Mutating an antibody Fv against CutA

The target was the divalent-cation tolerance protein CutA from Planctomycetota.

Target sequence: MSDSPHVDTESEVVLVLSTFSDLATAETCAKHLVEHSNAACVQIDGPIRSVYQWKGDIQTDEEFRLLVKTSPESLDECVTALKQHHPYELPEIVVLHAHASAAYASWVTEQTSGRK

Starting Fv, numbered sequentially along each chain: VH: EVQLQQSGAELVRAGSSVKMSCKASGYTYSNQYINWVKQRPGQGLEWIGYIRTSNDETKYNEKFKGKTTLTVDKSSSTAYMQLRSLTSEDSAVYFCARTLNSKITGAMGYWGQGTTLTVSS VL: DIQMTQTTSSLSASLGDRVTISCRASQDISNHLNWYQQKPDGTVKLLIYYASSLFSGVPSRFSGSGSGTDYSLTISNLEQEDIATYFCQQDYGSTDTFGGGTKLEIK

The predicted pose of the binder on its target:
């Protein structure tokens, strides 16, 4: 039997995906989420290209992606804060529940406990 | 907080051109869709077209192609609509309106107050 | 172009009434249907987008419903300030089109 590291089904983190039209507003939102303990970490990726149908035509946008790491307990507050600090009227907000290593999940929970 | 302020009423002669403005405030002016809508007296609303502020890309209702030119000046956050070869059929109120920043809907969330154009013979 | 039809051009109702304004599209528009209010002074405001989503700051007595080709705006508990003309509009096709409007009067 291997005694290797494993992902515990009770060691959960929540990933929240969103996109922004420019880096400056993405960075402002990311800093807010971390400063107010809505997220332990926010990764900003981009520029990315978003391709979609709009009003009968294929559109291409340049965007920046946020990947927000939060706890199940903080998810609702995190999403509320993300919406409040998002410049889009209808932003992408996609939530993924994931299992993580125990140490990482514990750190995410600690960082989002609301002790700031 | 989002506001679109349109230029004042115009009285112009048939056959001439007119250019009206729509100044935006209360948000970052990059990557917006600014629409123009015509309303003749006692009639409904008619979409003219839009301009995308990020790349100056325009789309026109076919009925208004050749009549209308849409432009933007990003430095002043101002959209412009020029109408040419004016006739009495062009007498109307013209609105500018910004599409919601969304991939889901092209709804026009914020409207200017309208510019009244009167074309005289 | 997609034709938008509001068969009722004017409507009278009493304060506190519930009214429903209908809009029909000439083809399936997949909930790409918006509702606007134009006050007598000419001011235009968005009420409902994407068939049923309430725009920010719009009173909850306004609601939208429908799908496919048939859509409705419902105003519950009519107030004096609801005197206006109501337009539906589709944003599904490459050319936006509006319904002819329904003028609401309160008697």
């Amino acid at each position: 039997m291997s005694d290797s590291p494993h992902v515990d089904t009770e060691s959960e983190v929540v990933l929240v995906l969103s996109t922004f039209s420019d880096l400056a507003t993405a960075e402002t939102c990311a800093k807010h989420l971390v400063e107010h303990s809505n997220a332990a970490c926010v990764q900003i990726d981009g520029p990315i290209r978003s391709v979609y149908q709009w009003k009968g035509d294929i559109q291409t946008d340049e965007e920046f992606r946020l990947l927000v790491k939060t706890s199940p307990e903080s998810l609702d507050e995190c999403v509320t804060a993300l919406k409040q600090h998002h410049p889009y009227e209808l932003p992408e907000i996609v939530v993924l529940h994931a299992h993580a290593s125990a140490a990482y999940a514990s750190w995410v929970t600690e960082q989002t406990s609301g002790r700031k | 907080e989002v506001q679109l302020q349109q230029s004042g009423a115009e009285l112009v002669r048939a056959g001439s051109s007119v250019k009206m403005s729509c100044k935006a405030s209360g948000y970052t002016y990059s990557n917006q869709y600014i629409n123009w809508v015509k309303q003749r007296p006692g009639q409904g609303l008619e979409w003219i077209g839009y301009i995308r502020t990020s790349n100056d890309e325009t789309k026109y209702n076919e009925k208004f192609k050749g009549k209308t030119t849409l432009t933007v000046d990003k430095s002043s956050s101002t959209a412009y609509m020029q109408l040419r070869s004016l006739t009495s059929e062009d007498s109307a109120v013209y609105f500018c309106a910004r599409t919601l920043n969304s991939k889901i809907t092209g709804a026009m969330g914020y409207w200017g107050q309208g510019t009244t154009l009167t074309v005289s013979s | 172009d997609i034709q938008m039809t509001q068969t009722t051009s004017s409507l009278s109702a009493s304060l506190g009434d519930r009214v429903t304004i209908s809009c029909r599209a000439s083809q399936d528009i997949s909930n790409h249907l918006n509702w606007y209010q134009q006050k007598p002074d000419g001011t235009v405001k968005l009420l409902i987008y994407y068939a049923s989503s309430l725009f920010s700051g719009v009173p909850s007595r306004f609601s939208g419903s429908g799908s496919g080709t048939d859509y409705s705006l419902t105003i519950s508990n009519l107030e004096q300030e609801d005197i206006a003309t109501y337009f539906c509009q589709q944003d599904y096709g490459s050319t936006d089109t509006f319904g002819g409007g329904t003028k609401l009067e309160i008697k």

Every structure here, and every verdict on whether a mutation helped, hurt or preserved binding, was computed rather than measured.

Round 1 tried heavy Arg52Gly in CDR-H2. The arginine had formed a hydrogen bond to target Gln59 and a salt bridge with target Asp61. Predicted binding was about the same, so the starting design remained the parent sequence. Glycine made no lasting contact, and heavy Tyr33 also lost its hydrogen bond to target Gln59. These exposed polar interactions may have been worth little, since water competes for the same groups.

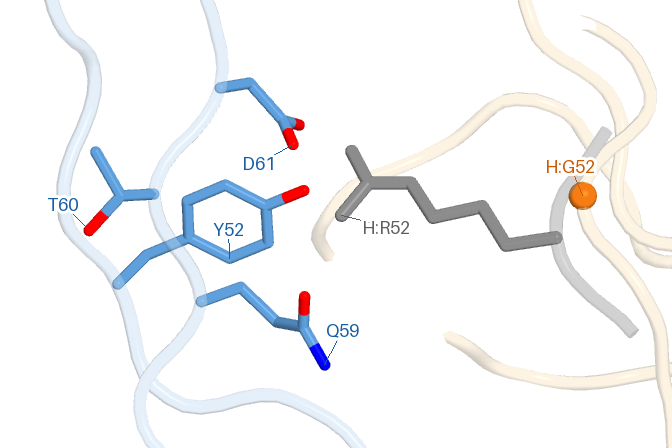
Heavy Arg52Gly, with the old side chain gray, the new residue orange, and target Tyr52, Gln59, Thr60 and Asp61 blue. Only one of the repeated predictions is pictured each time, with dashes for its possible hydrogen bonds; the text follows the consensus of the predictions, so the two can differ.

Round 2 combined heavy Asn101Arg with light Tyr92Trp. Asn101, in CDR-H3, had rested against target Tyr88 and bonded through its backbone to target Glu89 and Leu90, while Tyr92 had only grazed target Lys55 and Gly56. The pair was computed to be neutral and was set aside. Arg101 kept those contacts and added a hydrogen bond to target Tyr88, and Trp92 made a backbone bond with target Gly56. Main-chain bonds can survive a side-chain swap, which may explain the tolerance.

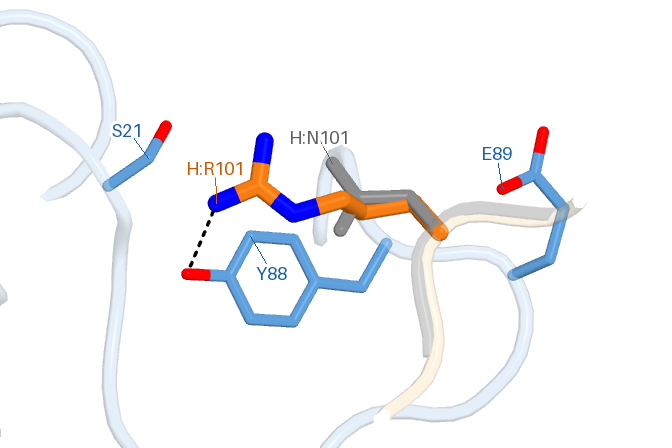
Heavy Asn101Arg near target Ser21, Tyr88 and Glu89.

In round 3, heavy Tyr33Trp came with light Asp91Gln. The tyrosine had lain against target Trp54 and hydrogen-bonded to target Gln59, and the aspartate had brushed target Lys55. Binding was expected to be essentially unchanged, and neither mutation was kept. Trp33 preserved the aromatic contact without the hydrogen bond, and Gln91 stayed peripheral. The ring at heavy 33 probably mattered more than its hydroxyl.

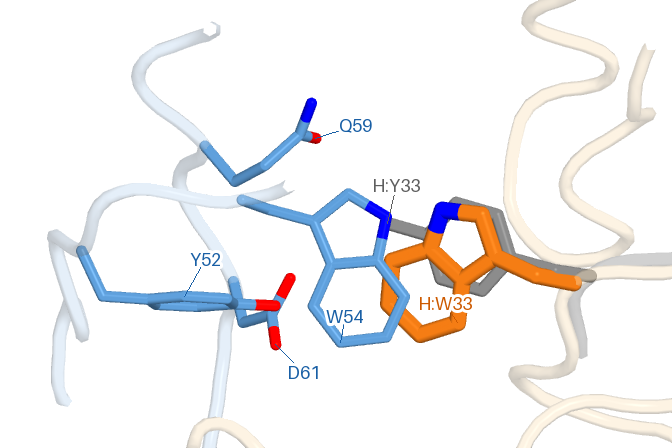
Heavy Tyr33Trp beside target Tyr52, Trp54, Gln59 and Asp61.

Round 4 made heavy Leu100Lys, at a CDR-H3 residue that had leaned on target Glu89. The mutation was computed to be unfavorable and was dropped. Lysine still touched the glutamate but formed no salt bridge. Some contacts appeared nearby, but heavy Thr99 left target Trp54, and hydrogen bonds from heavy Tyr33 to target Gln59 and heavy Asn101 to target Glu89 disappeared. Leucine's hydrophobic bulk may have helped seat the loop.

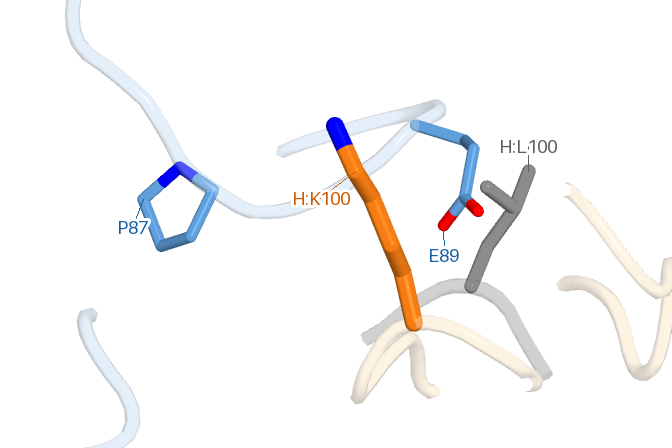
Heavy Leu100Lys near target Pro87 and Glu89, with the old binder laid onto the new pose.

Round 5 tested light Phe55Trp in CDR-L2, where phenylalanine had made no consistent target contact. The mutant was expected to be a stronger binder and became the parent sequence. Tryptophan reached target Glu89, although heavy Tyr50 lost contact with target Trp54. The larger ring probably spanned a gap, covering the nonpolar stem of the glutamate.

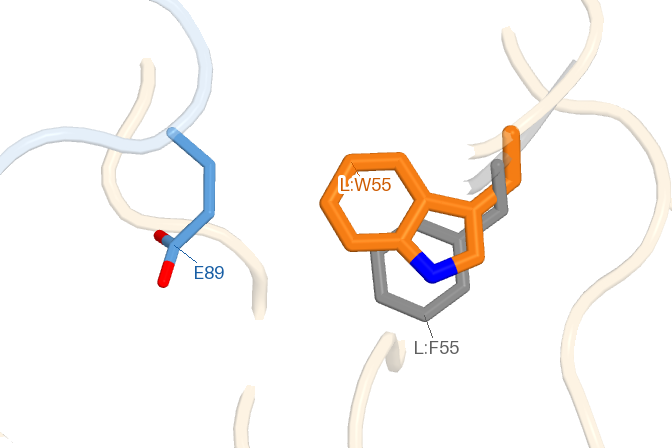
Light Phe55Trp beside target Glu89.

Round 6 paired heavy Tyr29Asp with heavy Thr99Ser. Tyr29, in CDR-H1, had no stable target partner, and Thr99 had sat against target Trp54. Together the mutations were computed to be favorable, and both joined light Trp55 in the parent sequence. Asp29 hydrogen-bonded to target Ser21 despite the like charge of target Asp22 nearby, and Ser99 kept the Trp54 contact. Heavy Ser30 bonded to target Asp22, heavy Arg52 bonded to the target Thr60 backbone, and heavy Tyr50 returned to target Trp54, while light Ser94 lost a backbone bond with target Lys55. Smaller side chains may have let the heavy chain settle closer, but neither mutation could be credited alone.

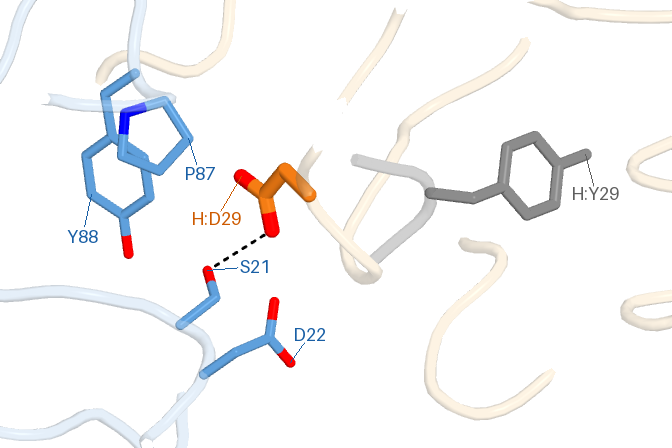
Heavy Tyr29Asp near target Ser21, Asp22, Pro87 and Tyr88, with the old binder laid onto the new pose.

Round 7 introduced heavy Tyr50Glu and heavy Tyr110Lys. Tyr50 had contacted target Trp54 and Lys55 and hydrogen-bonded to target Gln59, while Tyr110 had lain against target Glu89. This design was expected to be a much weaker binder and was discarded. Glu50 formed a salt bridge with target Lys55, but Lys110 found no partner, and heavy Ser99, Ser102 and Thr105 lost interactions with target Trp54. Charge pairing apparently could not replace the fit of the rings, though the share of each mutation was unknown.

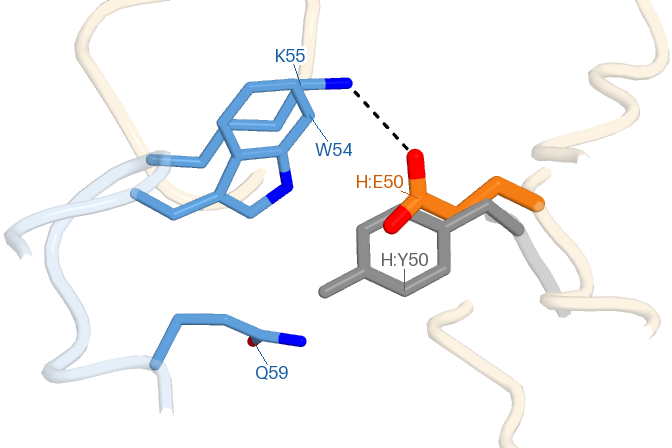
Heavy Tyr50Glu among target Trp54, Lys55 and Gln59.

Round 8 changed CDR-H3 with heavy Ser102Ile and heavy Gly106Glu. The serine had touched target Leu90 and bonded through its backbone to target Trp54, and the glycine backbone had bonded to target Lys55. Computed to be strongly unfavorable, the pair was not carried forward. Ile102 met target Tyr88, Leu90 and Pro91, and Glu106 pressed against target Trp54 and Lys55, forming a salt bridge with the latter. However, the backbone bonds from heavy 102 to target Trp54 and heavy Asn101 to the target Glu89 main chain vanished, as did heavy Ser30's bonds to target Asp22. The added bulk probably displaced the loop.

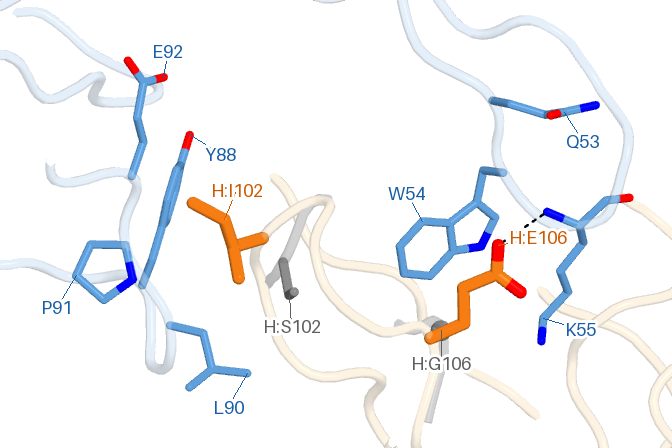
Heavy Ser102Ile and Gly106Glu with target Trp54, Lys55, Tyr88, Leu90, Pro91 and neighbors.

Round 9 combined the reversion heavy Asp29Tyr with heavy Lys103Arg. Asp29 had bonded to target Ser21, while Lys103 had lain along target Tyr52 and formed a salt bridge with target Glu63. A weaker binder was expected, so the parent sequence stood. Arg103 retained both interactions, whereas Tyr29 contacted target Pro87 and Glu89 instead of Ser21. Together with round 6, this suggested a preference for aspartate at heavy 29, although an arginine penalty could not be excluded.

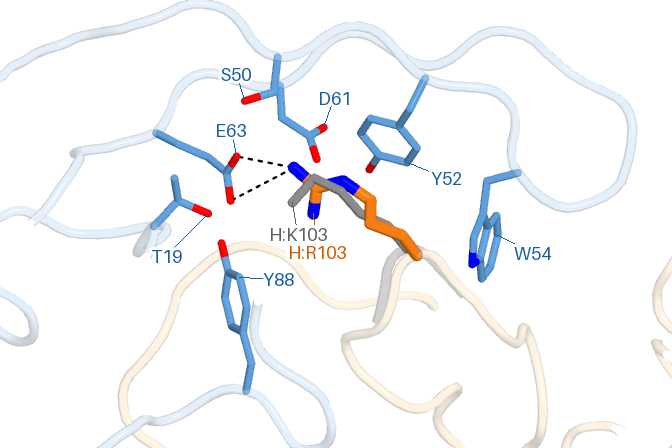
Heavy Lys103Arg with target Tyr52, Glu63 and surrounding residues.

Round 10 examined heavy Ser30Glu. The serine had hydrogen-bonded to target Asp22 through both backbone and side chain. The mutation was computed to make little difference and was not adopted. Glutamate made no persistent contact, and heavy Arg52 lost its bond to target Thr60, suggesting that these bonds contributed little.

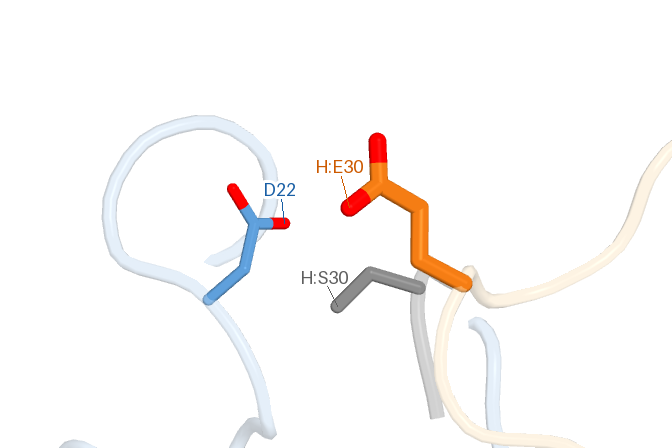
Heavy Ser30Glu near target Asp22.

Round 11 tried light Asp91Tyr in CDR-L3, where aspartate had only skimmed target Lys55 and Gly56. It was computed to be unfavorable and was left out. Tyrosine was equally peripheral. Light Asp96 gained contact with target Lys55, but light Tyr92 lost its backbone bond with target Gly56, and heavy Arg52 its bond to target Thr60. Since glutamine had been tolerated in round 3, ring bulk was a likelier cause than lost charge.

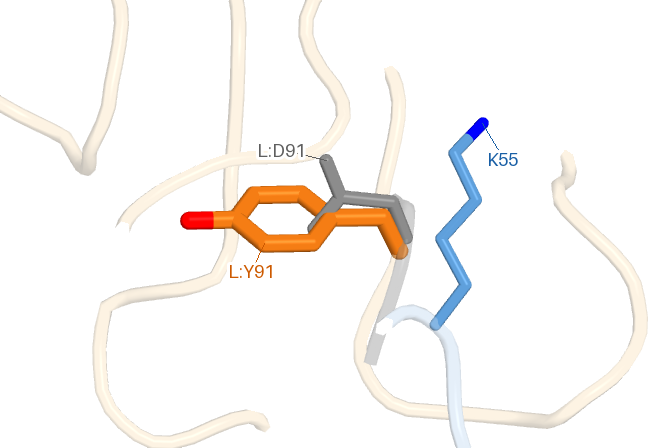
Light Asp91Tyr near target Lys55.

Round 12 made heavy Arg52Tyr. In this parent sequence, the arginine had bonded to the target Thr60 backbone and paired with target Asp61. The mutant was expected to be a weaker binder and was not retained. Tyrosine scarcely reached Asp61, and heavy Ser30 lost its bonds to target Asp22. Glycine had been neutral in round 1, so the lost salt bridge alone was an unconvincing explanation. The ring may have fitted poorly, or arginine may have mattered more in the newer parent sequence.

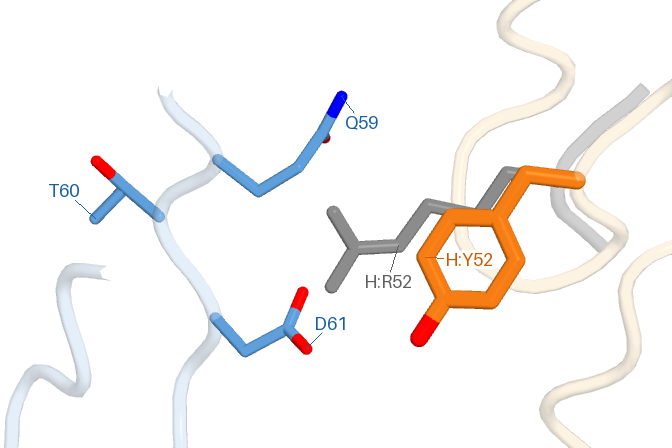
Heavy Arg52Tyr beside target Gln59, Thr60 and Asp61.

In round 13, heavy Ser99Gln replaced a serine that had nestled against target Trp54. The computed effect was unfavorable, and serine stayed. Glutamine made only glancing contacts with target Trp54, Lys55 and Glu89, while heavy Ser102 and Thr105 lost their backbone bonds to Trp54. The site had accommodated threonine and serine, so glutamine was probably too long.

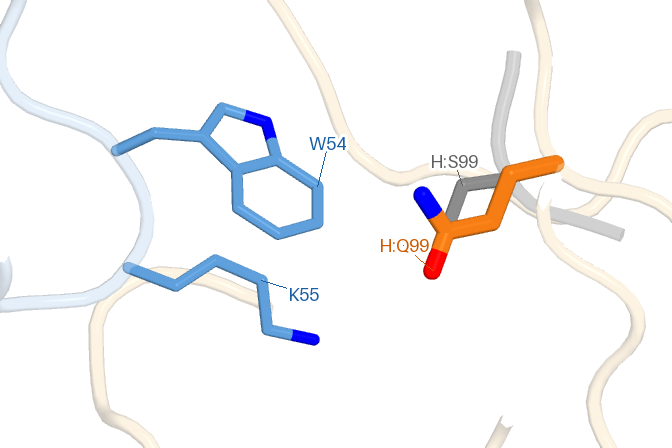
Heavy Ser99Gln near target Trp54 and Lys55.

Round 14 tested heavy Gly106Asn alone, at the glycine whose backbone had bonded to target Lys55. This design was expected to be a weaker binder and did not replace the parent sequence. Asparagine contacted target Trp54 and Lys55 but lacked that bond, and heavy Ser99 and Ser102 lost their interactions with Trp54. Consistent with round 8, the loop seemed to need glycine's small size or backbone freedom.

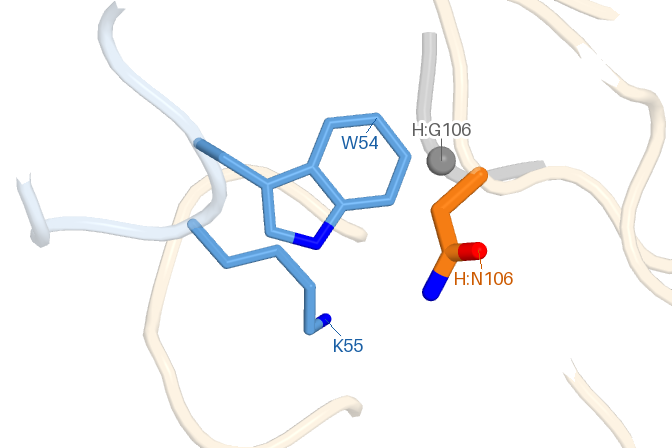
Heavy Gly106Asn against target Trp54 and Lys55.

The best design overall came from round 6 and carried light Phe55Trp, heavy Tyr29Asp and heavy Thr99Ser. It was expected to be a much stronger binder than the starting Fv, with moderate confidence in the modelled interface.

Final sequence: VH: EVQLQQSGAELVRAGSSVKMSCKASGYTDSNQYINWVKQRPGQGLEWIGYIRTSNDETKYNEKFKGKTTLTVDKSSSTAYMQLRSLTSEDSAVYFCARSLNSKITGAMGYWGQGTTLTVSS VL: DIQMTQTTSSLSASLGDRVTISCRASQDISNHLNWYQQKPDGTVKLLIYYASSLWSGVPSRFSGSGSGTDYSLTISNLEQEDIATYFCQQDYGSTDTFGGGTKLEIK

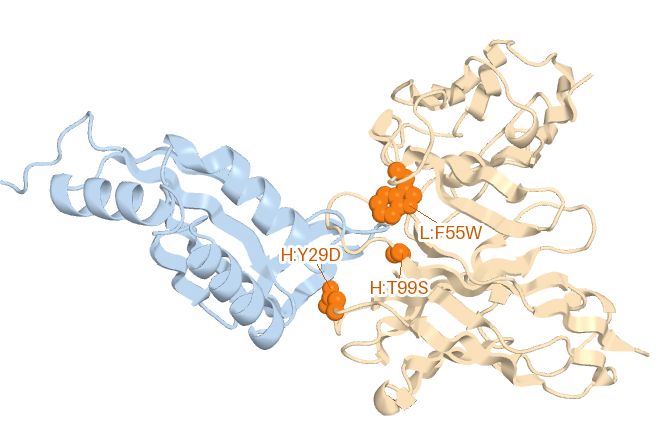
The final complex, with the target pale blue, the binder pale orange and the mutated side chains as orange spheres.

The predictions favored a binder that held two target patches, Trp54 with Lys55 and Tyr88 through Leu90. Around the first, they favored aromatic rings at heavy 33 and 50, a small residue at heavy 99 and glycine at heavy 106. Around the second, they favored tryptophan at light 55 and leucine at heavy 100, with the heavy 101 backbone bonded to the target. The best design also kept heavy Ser102 and Tyr110, and had heavy Asp29 by target Ser21, though these were only tested in pairs.

Salt bridges linked heavy Arg98 to target Glu89, heavy Lys103 to target Glu63, heavy Lys59 to target Asp57 and light Asp96 to target Lys55, but their individual worth went untested. The predictions argued against tyrosine at heavy 52 or light 91, against crowding CDR-H3, and against trading close-fitting rings or leucine for charges, even beside an oppositely charged target residue.